Engineer: A tyrosine sits on a helix of our target, a DUF2783 domain-containing protein from Pseudomonadota, with a nanobody modelled against it.

The target is: MSHLNRSPNIPDPDGFYEALIQAQRDLSDAQADAFLAKLVLILANHVGDRAVLTEARELARRNTLENPPQ

The starting nanobody is: QVQLVESGGGLVQTGGSLRLSCAASGRTSSIYFVGWFRQAPGKEREFVSSISLSGGITFYANSVKGRFTISRDNAKNTVYLQMNSLKAEDTAVYYCAALLSPLGRIFRPSGYDYWGQGTQVTVSS

A model of the two together, with the target as the first chain:
């Protein structure tokens, strides 16, 4: 049974995070939304495992509902 | 709710230094970024610097890079902006702002959820 990896798995995770934020420089709010949505689908296709993707979606939804933005 | 209070502004001569503080209170565990913006008379609020509270990743406007340093003390819920080599064009009201989204829009004022009252920085020759 495939499981979502919840341990650190990205080399240089701060560098990745910085690059992801910098990619949004000069984007409008609508463009940034579209960019992030496209990136999610591109990465999900690369993962290619429905069980892992389902677990990730459910985890993200649960965490969002427990920590709503104000 | 999150409350932000800036301090450390004042009058300083060209080439001088100031350190601004942004103290956060309330639901501070929900904050992903604290940013600094500034607004000169007759101009729009512009991005100065931002820091992620996880990992301490920093971002700077080109106009301040190399002169300003943003830092954080998570235990005190405080972010600092060290401003060195100040110039007349740095004169502005400086605002801190908190962003409660992990991939939020840090470079525009519209991306931030909570704002401080502002602190005046005046650089004279």
């Amino acid at each position: 049974m495939s499981h979502l990896n919840r341990s650190p798995n990205i080399p240089d995770p701060d560098g990745f995070y910085e690059a992801l934020i910098q990619a949004q420089r000069d984007l409008s709010d609508a463009q940034a939304d579209a960019f992030l949505a496209k990136l999610v689908l591109i990465l999900a296709n690369h993962v290619g495992d429905r069980a892992v993707l389902t677990e990730a979606r459910e985890l993200a939804r649960r965490n969002t509902l427990e920590n709503p933005p104000q | 709710q999150v409350q932000l209070v800036e301090s450390g502004g004042g009058l300083v001569q060209t080439g001088g230094s100031l350190r601004l503080s942004c103290a956060a209170s309330g639901r501070t565990s929900s904050i992903y970024f604290v940013g600094w913006f500034r607004q000169a008379p007759g101009k729009e609020r512009e991005f100065v610097s931002s820091i992620s509270l996880s990992g301490g990743i920093t971002f700077y406007a080109n106009s301040v890079k190399g002169r300003f340093t943003i830092s954080r003390d998570n235990a005190k819920n405080t972010v600092y902006l060290q401003m060195n080599s100040l110039k007349a064009e740095d004169t502005a009201v400086y605002y801190c702002a908190a962003l409660l989204s992990p991939l939020g829009r840090i470079f525009r004022p519209s991306g931030y959820d909570y704002w401080g009252q502002g602190t005046q920085v005046t650089v004279s020759s």

Analyst: That is target Tyr17, which shares the site with Leu20 and Ile21 amid polar neighbours. All structures and binding effects here are computed, not measured. Numbering runs sequentially along each chain, without an antibody scheme. Each variant is compared with the parent sequence, the best design so far.

Engineer: What does p.Asp113Glu do to binding?

Analyst: Nothing notable is predicted. Either acid in CDR3 only grazes target Gln70, so the extra length probably has little to offer. Binder Arg27 now meets Gln70, but the parent sequence stays.

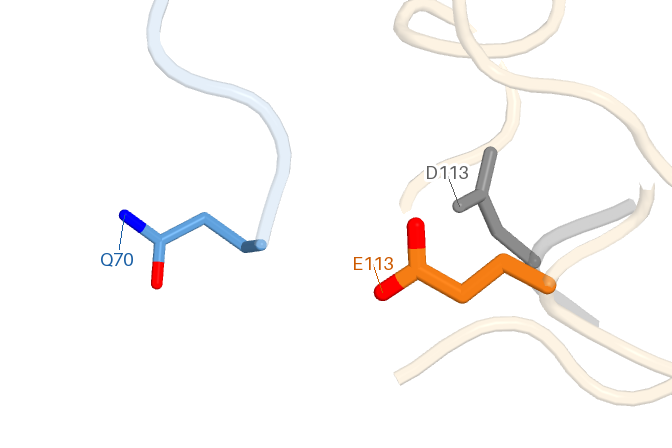
Position 113 with p.Asp113Glu near target Gln70, showing the old side chain gray, the new one orange and the target blue. These views use one predicted model apiece and draw its polar contacts as dashes; the text follows the consensus of the predictions, so the two can differ.

Engineer: Tell me if p.Phe59His/p.Leu103Trp compromises binding.

Analyst: Yes, predicted binding suffers. Phe59 in CDR2 lies against target Glu18, Ile21 and Gln22, and Leu103 in CDR3 against target Tyr17 and Leu20. The variant has no reliable placement. Histidine's polarity or tryptophan's bulk could be responsible.

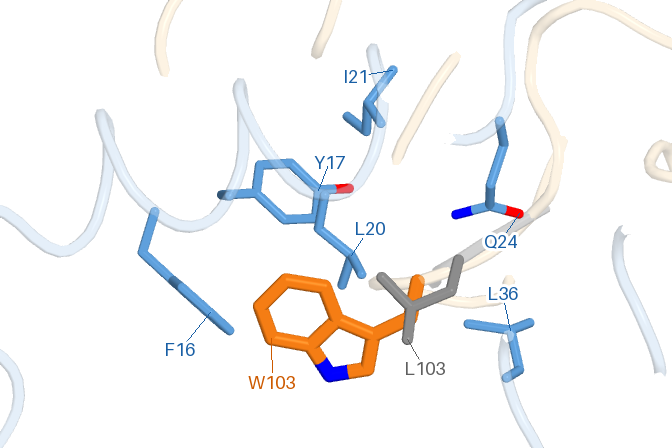
Close-up of p.Leu103Trp with target Tyr17, Leu20 and Leu36.

Engineer: Gain, loss or no change from p.Ser52Glu?

Analyst: No change is predicted. In CDR2, glutamate rests on target Tyr17, which serine only brushes. However, binder Arg108 loses its hydrogen bond to the backbone of target Leu27, perhaps offsetting that.

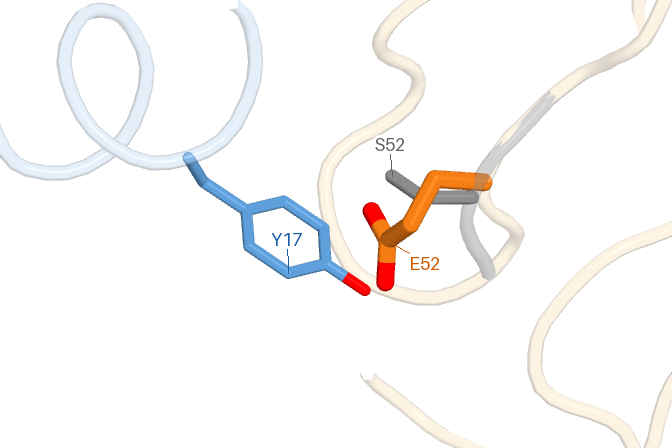
Close-up of p.Ser52Glu with target Tyr17.

Engineer: Does p.Phe59Leu/p.Phe107Leu enhance affinity over the parent sequence?

Analyst: No, predicted affinity is greatly diminished. Both rings contact target Ile21, and Phe107 in CDR3 also meets target Arg25. With two leucines the docking is uncertain, suggesting that at least one position needs a broad, flat side chain.

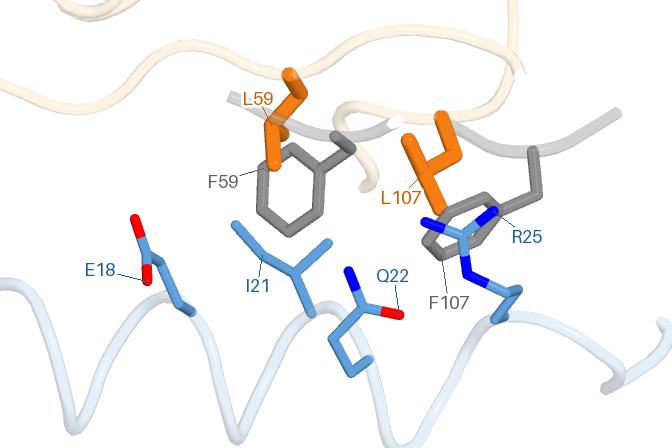
Close-up of p.Phe59Leu/p.Phe107Leu with target Glu18, Ile21, Gln22 and Arg25.

Engineer: Following p.Arg105Leu/p.Ile106Ser, how does the binder compare?

Analyst: It is predicted to bind far worse, with no dependable pose. These CDR3 edits remove Arg105's salt bridges to target Asp29 and Asp33, along with Ile106's hydrophobic contact with target Ile21. Their costs cannot be separated.

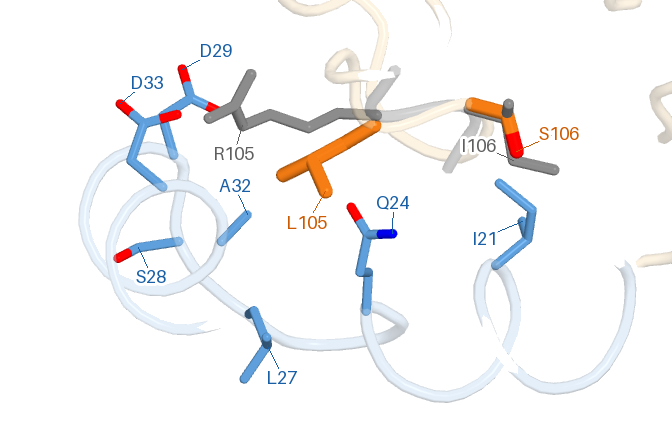
The p.Arg105Leu/p.Ile106Ser variant laid onto the parent's pose, with target Ile21, Asp29 and Asp33.

Engineer: What does p.Phe107Tyr do?

Analyst: Predicted binding holds steady. Tyrosine keeps the contacts with target Ile21 and Arg25 and adds Gln22. The retained ring probably does the work, and the edit is not kept.

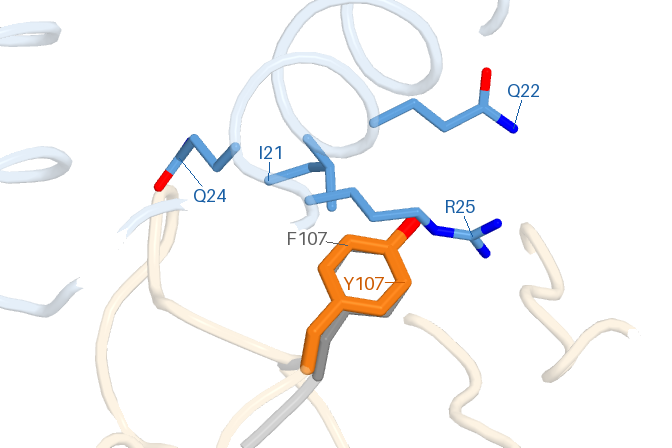
Close-up of p.Phe107Tyr with target Ile21, Gln22 and Arg25.

Engineer: Does p.Val34Met/p.Ser52Arg compromise binding?

Analyst: No, predicted binding is about level. Position 34 in CDR1 makes no lasting target contact either way. Arg52 reaches beyond serine to rest on target Tyr17 and form a salt bridge with target Asp14. Possibly offsetting this, binder Phe33, Ile57 and Arg108 lose touch with target Ile21, Glu18 and Leu27, respectively.

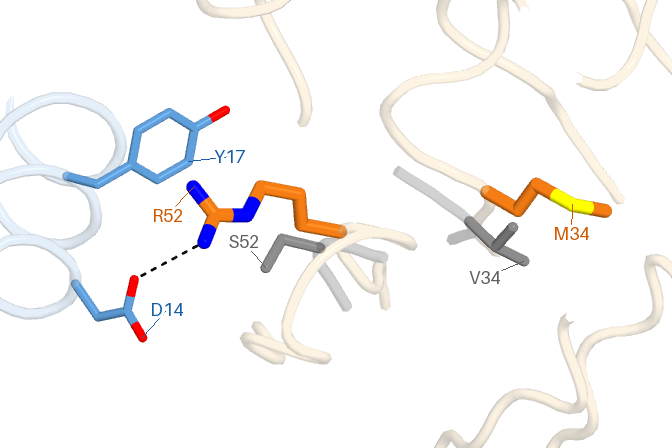
Close-up of p.Val34Met/p.Ser52Arg with target Asp14 and Tyr17.

Engineer: Gain, loss or no change from p.Gly55Asn/p.Arg105Ser?

Analyst: A predicted loss, and the pose is unresolved. Gly55 in CDR2 only skims target Asp14, while serine is too short and uncharged to replace Arg105's salt bridges. Lost reach may matter, but so may replacing a flexible glycine.

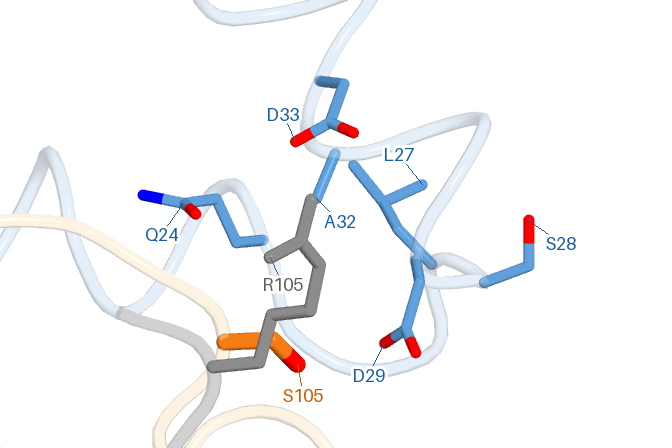
Close-up of p.Arg105Ser with target Asp29, Ala32 and Asp33.

Engineer: Does p.Arg27Glu/p.Phe107Ile enhance affinity?

Analyst: No, predicted affinity drops sharply, with no trustworthy pose. Binder Arg27 in CDR1 has no regular target partner in the parent sequence, so I suspect the loss of the ring against target Ile21 and Arg25. The charge reversal could also contribute.

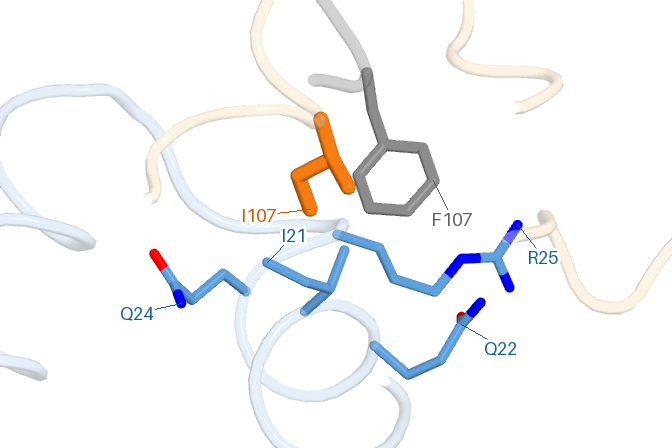
Close-up of p.Phe107Ile with target Ile21 and Arg25.

Engineer: How does the binder compare following p.Arg105His/p.Phe107Trp?

Analyst: It is predicted to bind better and becomes the parent sequence. His105 gives up the salt bridges, keeps target Ala32, adds Gln24 and hydrogen-bonds to the backbone of target Leu27, a bond binder Arg108 loses. Trp107 spans target Ile21, Gln22, Gln24 and Arg25, and its ring NH can supply the new hydrogen bond to Ile21's backbone. Binder Leu100 also meets target Pro69, and the backbone of binder Leu103 bonds to target Gln24. Neither edit earns the credit alone, but the salt bridges appear replaceable.

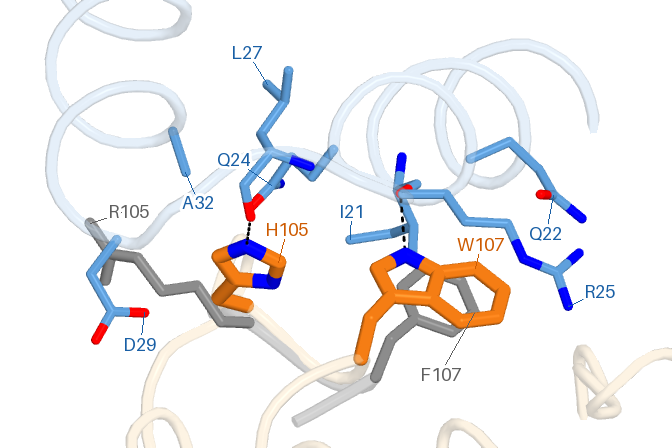
Close-up of p.Arg105His/p.Phe107Trp with target Ile21, Gln24, Arg25, Leu27 and Ala32.

Engineer: What does p.Phe33Leu do to binding?

Analyst: It greatly weakens predicted binding. Phe33 in CDR1 bridges target Tyr17 and Ile21, and with leucine no convincing pose emerges. Leucine is also hydrophobic, so the ring's size and shape probably matter.

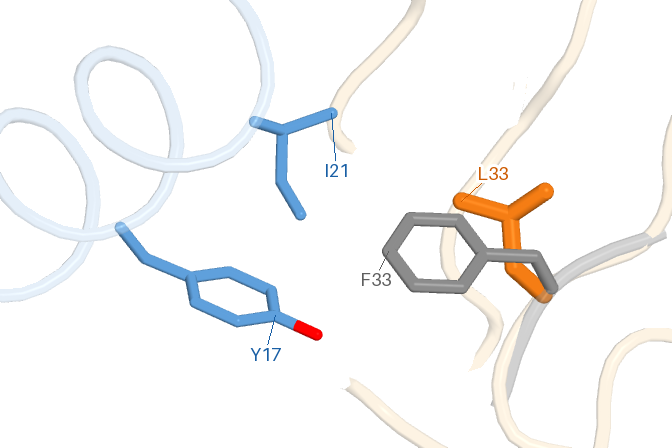
The p.Phe33Leu variant laid onto the parent's pose, with target Tyr17 and Ile21.

Engineer: Tell me if p.Ile57Asn compromises binding.

Analyst: Yes, predicted binding weakens. Ile57 in CDR2 lies across target Asp14, Tyr17 and Glu18, whereas asparagine offers just a hydrogen bond to Asp14's backbone. In this parent sequence, that seems a poor trade for the packing.

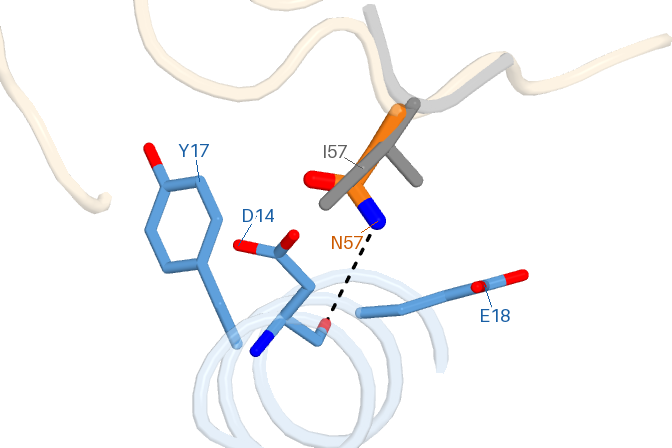
Close-up of p.Ile57Asn with target Asp14, Tyr17 and Glu18.

Engineer: Gain, loss or no change from p.Ile106Val?

Analyst: A predicted gain, which is carried forward. Valine is one carbon smaller and still touches target Ile21, while binder His105 adds a hydrogen bond to the backbone of target Gln24. The trim may let the loop settle more snugly.

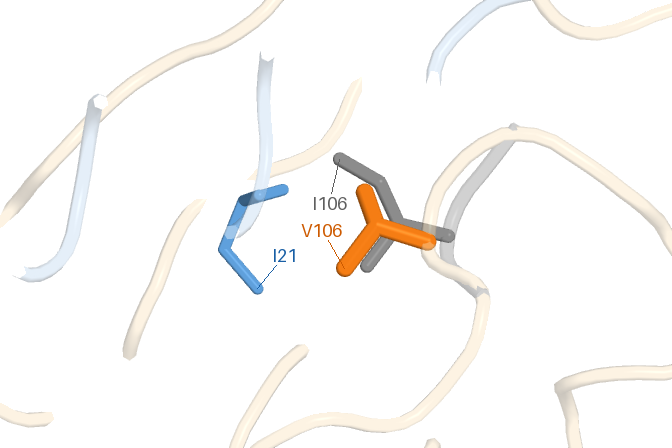
Close-up of p.Ile106Val with target Ile21.

Engineer: Does p.Phe33Tyr/p.Phe59Leu enhance affinity?

Analyst: No, predicted affinity is much lower. Tyr33 keeps target Tyr17 but loses Ile21, and Leu59 keeps target Ile21 but loses Glu18. Binder Ile57 also leaves target Asp14, and binder Leu103 loses target Leu20 and its bond to Gln24. The added hydroxyl, the missing ring or both seem to unsettle the wider interface.

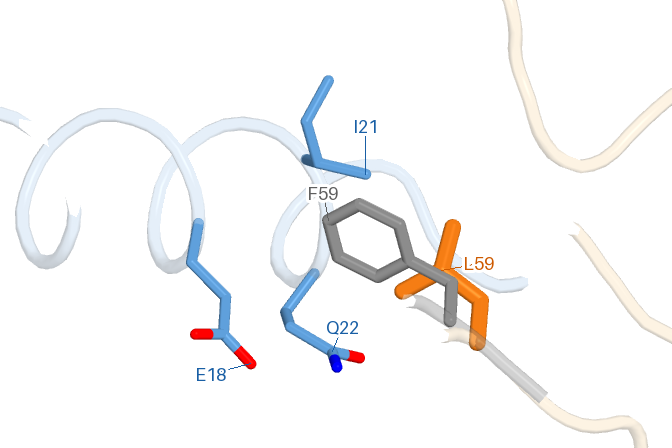
Close-up of p.Phe59Leu with target Glu18, Ile21 and Gln22.

Engineer: Following p.Phe33Tyr/p.Gly55Tyr, how does the binder compare?

Analyst: It is predicted to bind far worse, and its placement is uncertain. A hydroxyl joins the ring facing target Tyr17 and Ile21, and a bulky residue replaces the glycine near target Asp14. Both Tyr33 variants fare badly, though neither isolates that edit.

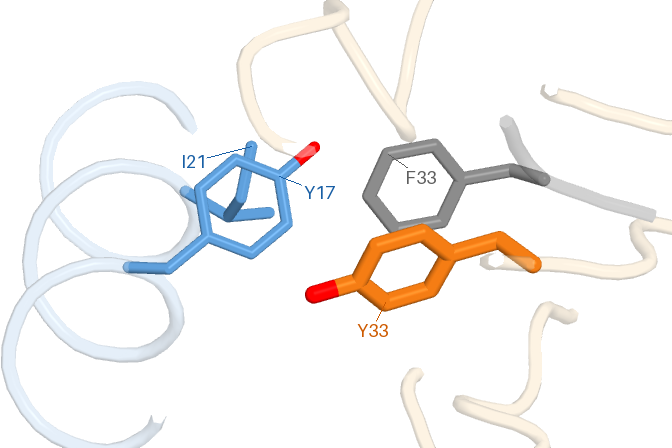
Close-up of p.Phe33Tyr with target Tyr17 and Ile21.

Engineer: What does p.Tyr32Val/p.Phe33Leu/p.Pro102Tyr/p.Gly104Phe do?

Analyst: It weakens predicted binding severely, leaving no credible pose. In the parent sequence, Pro102's backbone hydrogen-bonds to target Tyr17, which binder Tyr32 grazes, and Gly104 skims target Ile21 and Gln24. Two new rings could distort CDR3, but p.Phe33Leu is already very costly alone.

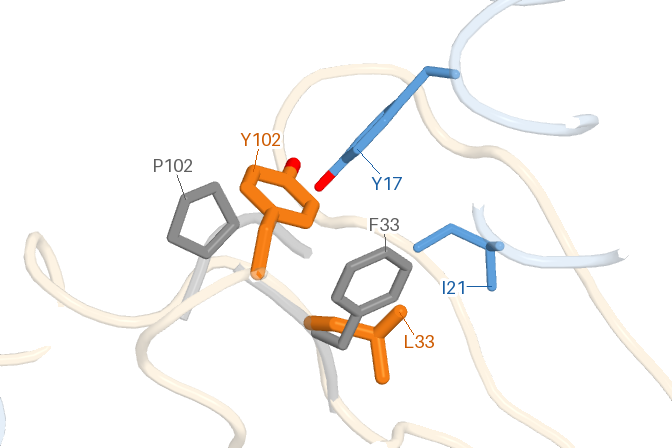
The variant laid onto the parent's pose, showing p.Phe33Leu and p.Pro102Tyr with target Tyr17 and Ile21.

Engineer: Does p.Ser52Arg/p.Ile57Ser/p.Leu99Ser/p.Ser101Arg compromise binding?

Analyst: It doesn't; it strengthens predicted binding and is kept. Arg52 goes from no steady contact to a salt bridge with target Asp14 and packing on Tyr17, while Ser57 gives up isoleucine's packing and only brushes target Asp14 and Glu18. In CDR3, Arg101 newly meets target Pro69, and position 99 still has no lasting partner. Binder Phe59 regains target Gln22, and binder Val106 leaves Ile21. Arg52 brings no net gain in the earlier variant with Ile57, so perhaps serine makes room while arginine takes over its neighbour's contacts. No single edit is isolated.

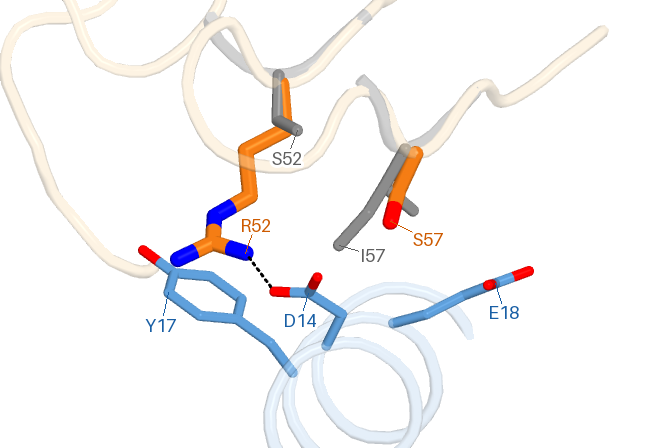
Close-up of p.Ser52Arg/p.Ile57Ser with target Asp14, Tyr17 and Glu18.

Engineer: Where does that leave the design?

Analyst: That variant is the best overall, with a confidently modelled interface and far better predicted binding than the start. It carries p.Ser52Arg/p.Ile57Ser/p.Leu99Ser/p.Ser101Arg/p.Arg105His/p.Ile106Val/p.Phe107Trp.

Its sequence is: QVQLVESGGGLVQTGGSLRLSCAASGRTSSIYFVGWFRQAPGKEREFVSSIRLSGGSTFYANSVKGRFTISRDNAKNTVYLQMNSLKAEDTAVYYCAASLRPLGHVWRPSGYDYWGQGTQVTVSS

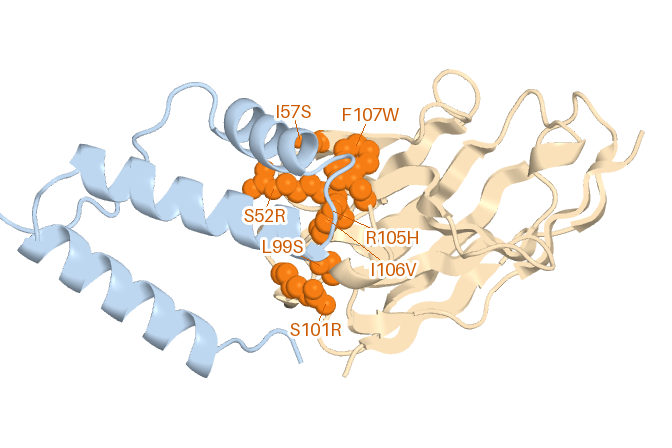
The whole final complex, with the target pale blue, the binder pale orange and side chains that differ from the start as orange spheres.

Engineer: What does this target want from a binder?

Analyst: The predictions favor aromatic rings around target Ile21: Phe33, which also covers target Tyr17, Phe59, and Trp107 with its backbone hydrogen bond. Binder Leu103 supplies aliphatic packing against target Tyr17, Leu20 and Leu36. Beside Trp107, they favor His105, bonding to the backbone of target Gln24 and Leu27, and the smaller valine at 106. At the edges, they favor Arg52 facing target Asp14, as part of a set with Ser57, Ser99 and an Arg101 that meets target Pro69.

They argue against leucine at binder position 33, and against asparagine at 57 without other changes. With less certainty, since the edits come in combinations, they disfavor tyrosine at 33, replacing the glycine at 55 or the phenylalanine at 59, leucine or serine at 105, and aliphatic side chains at 107.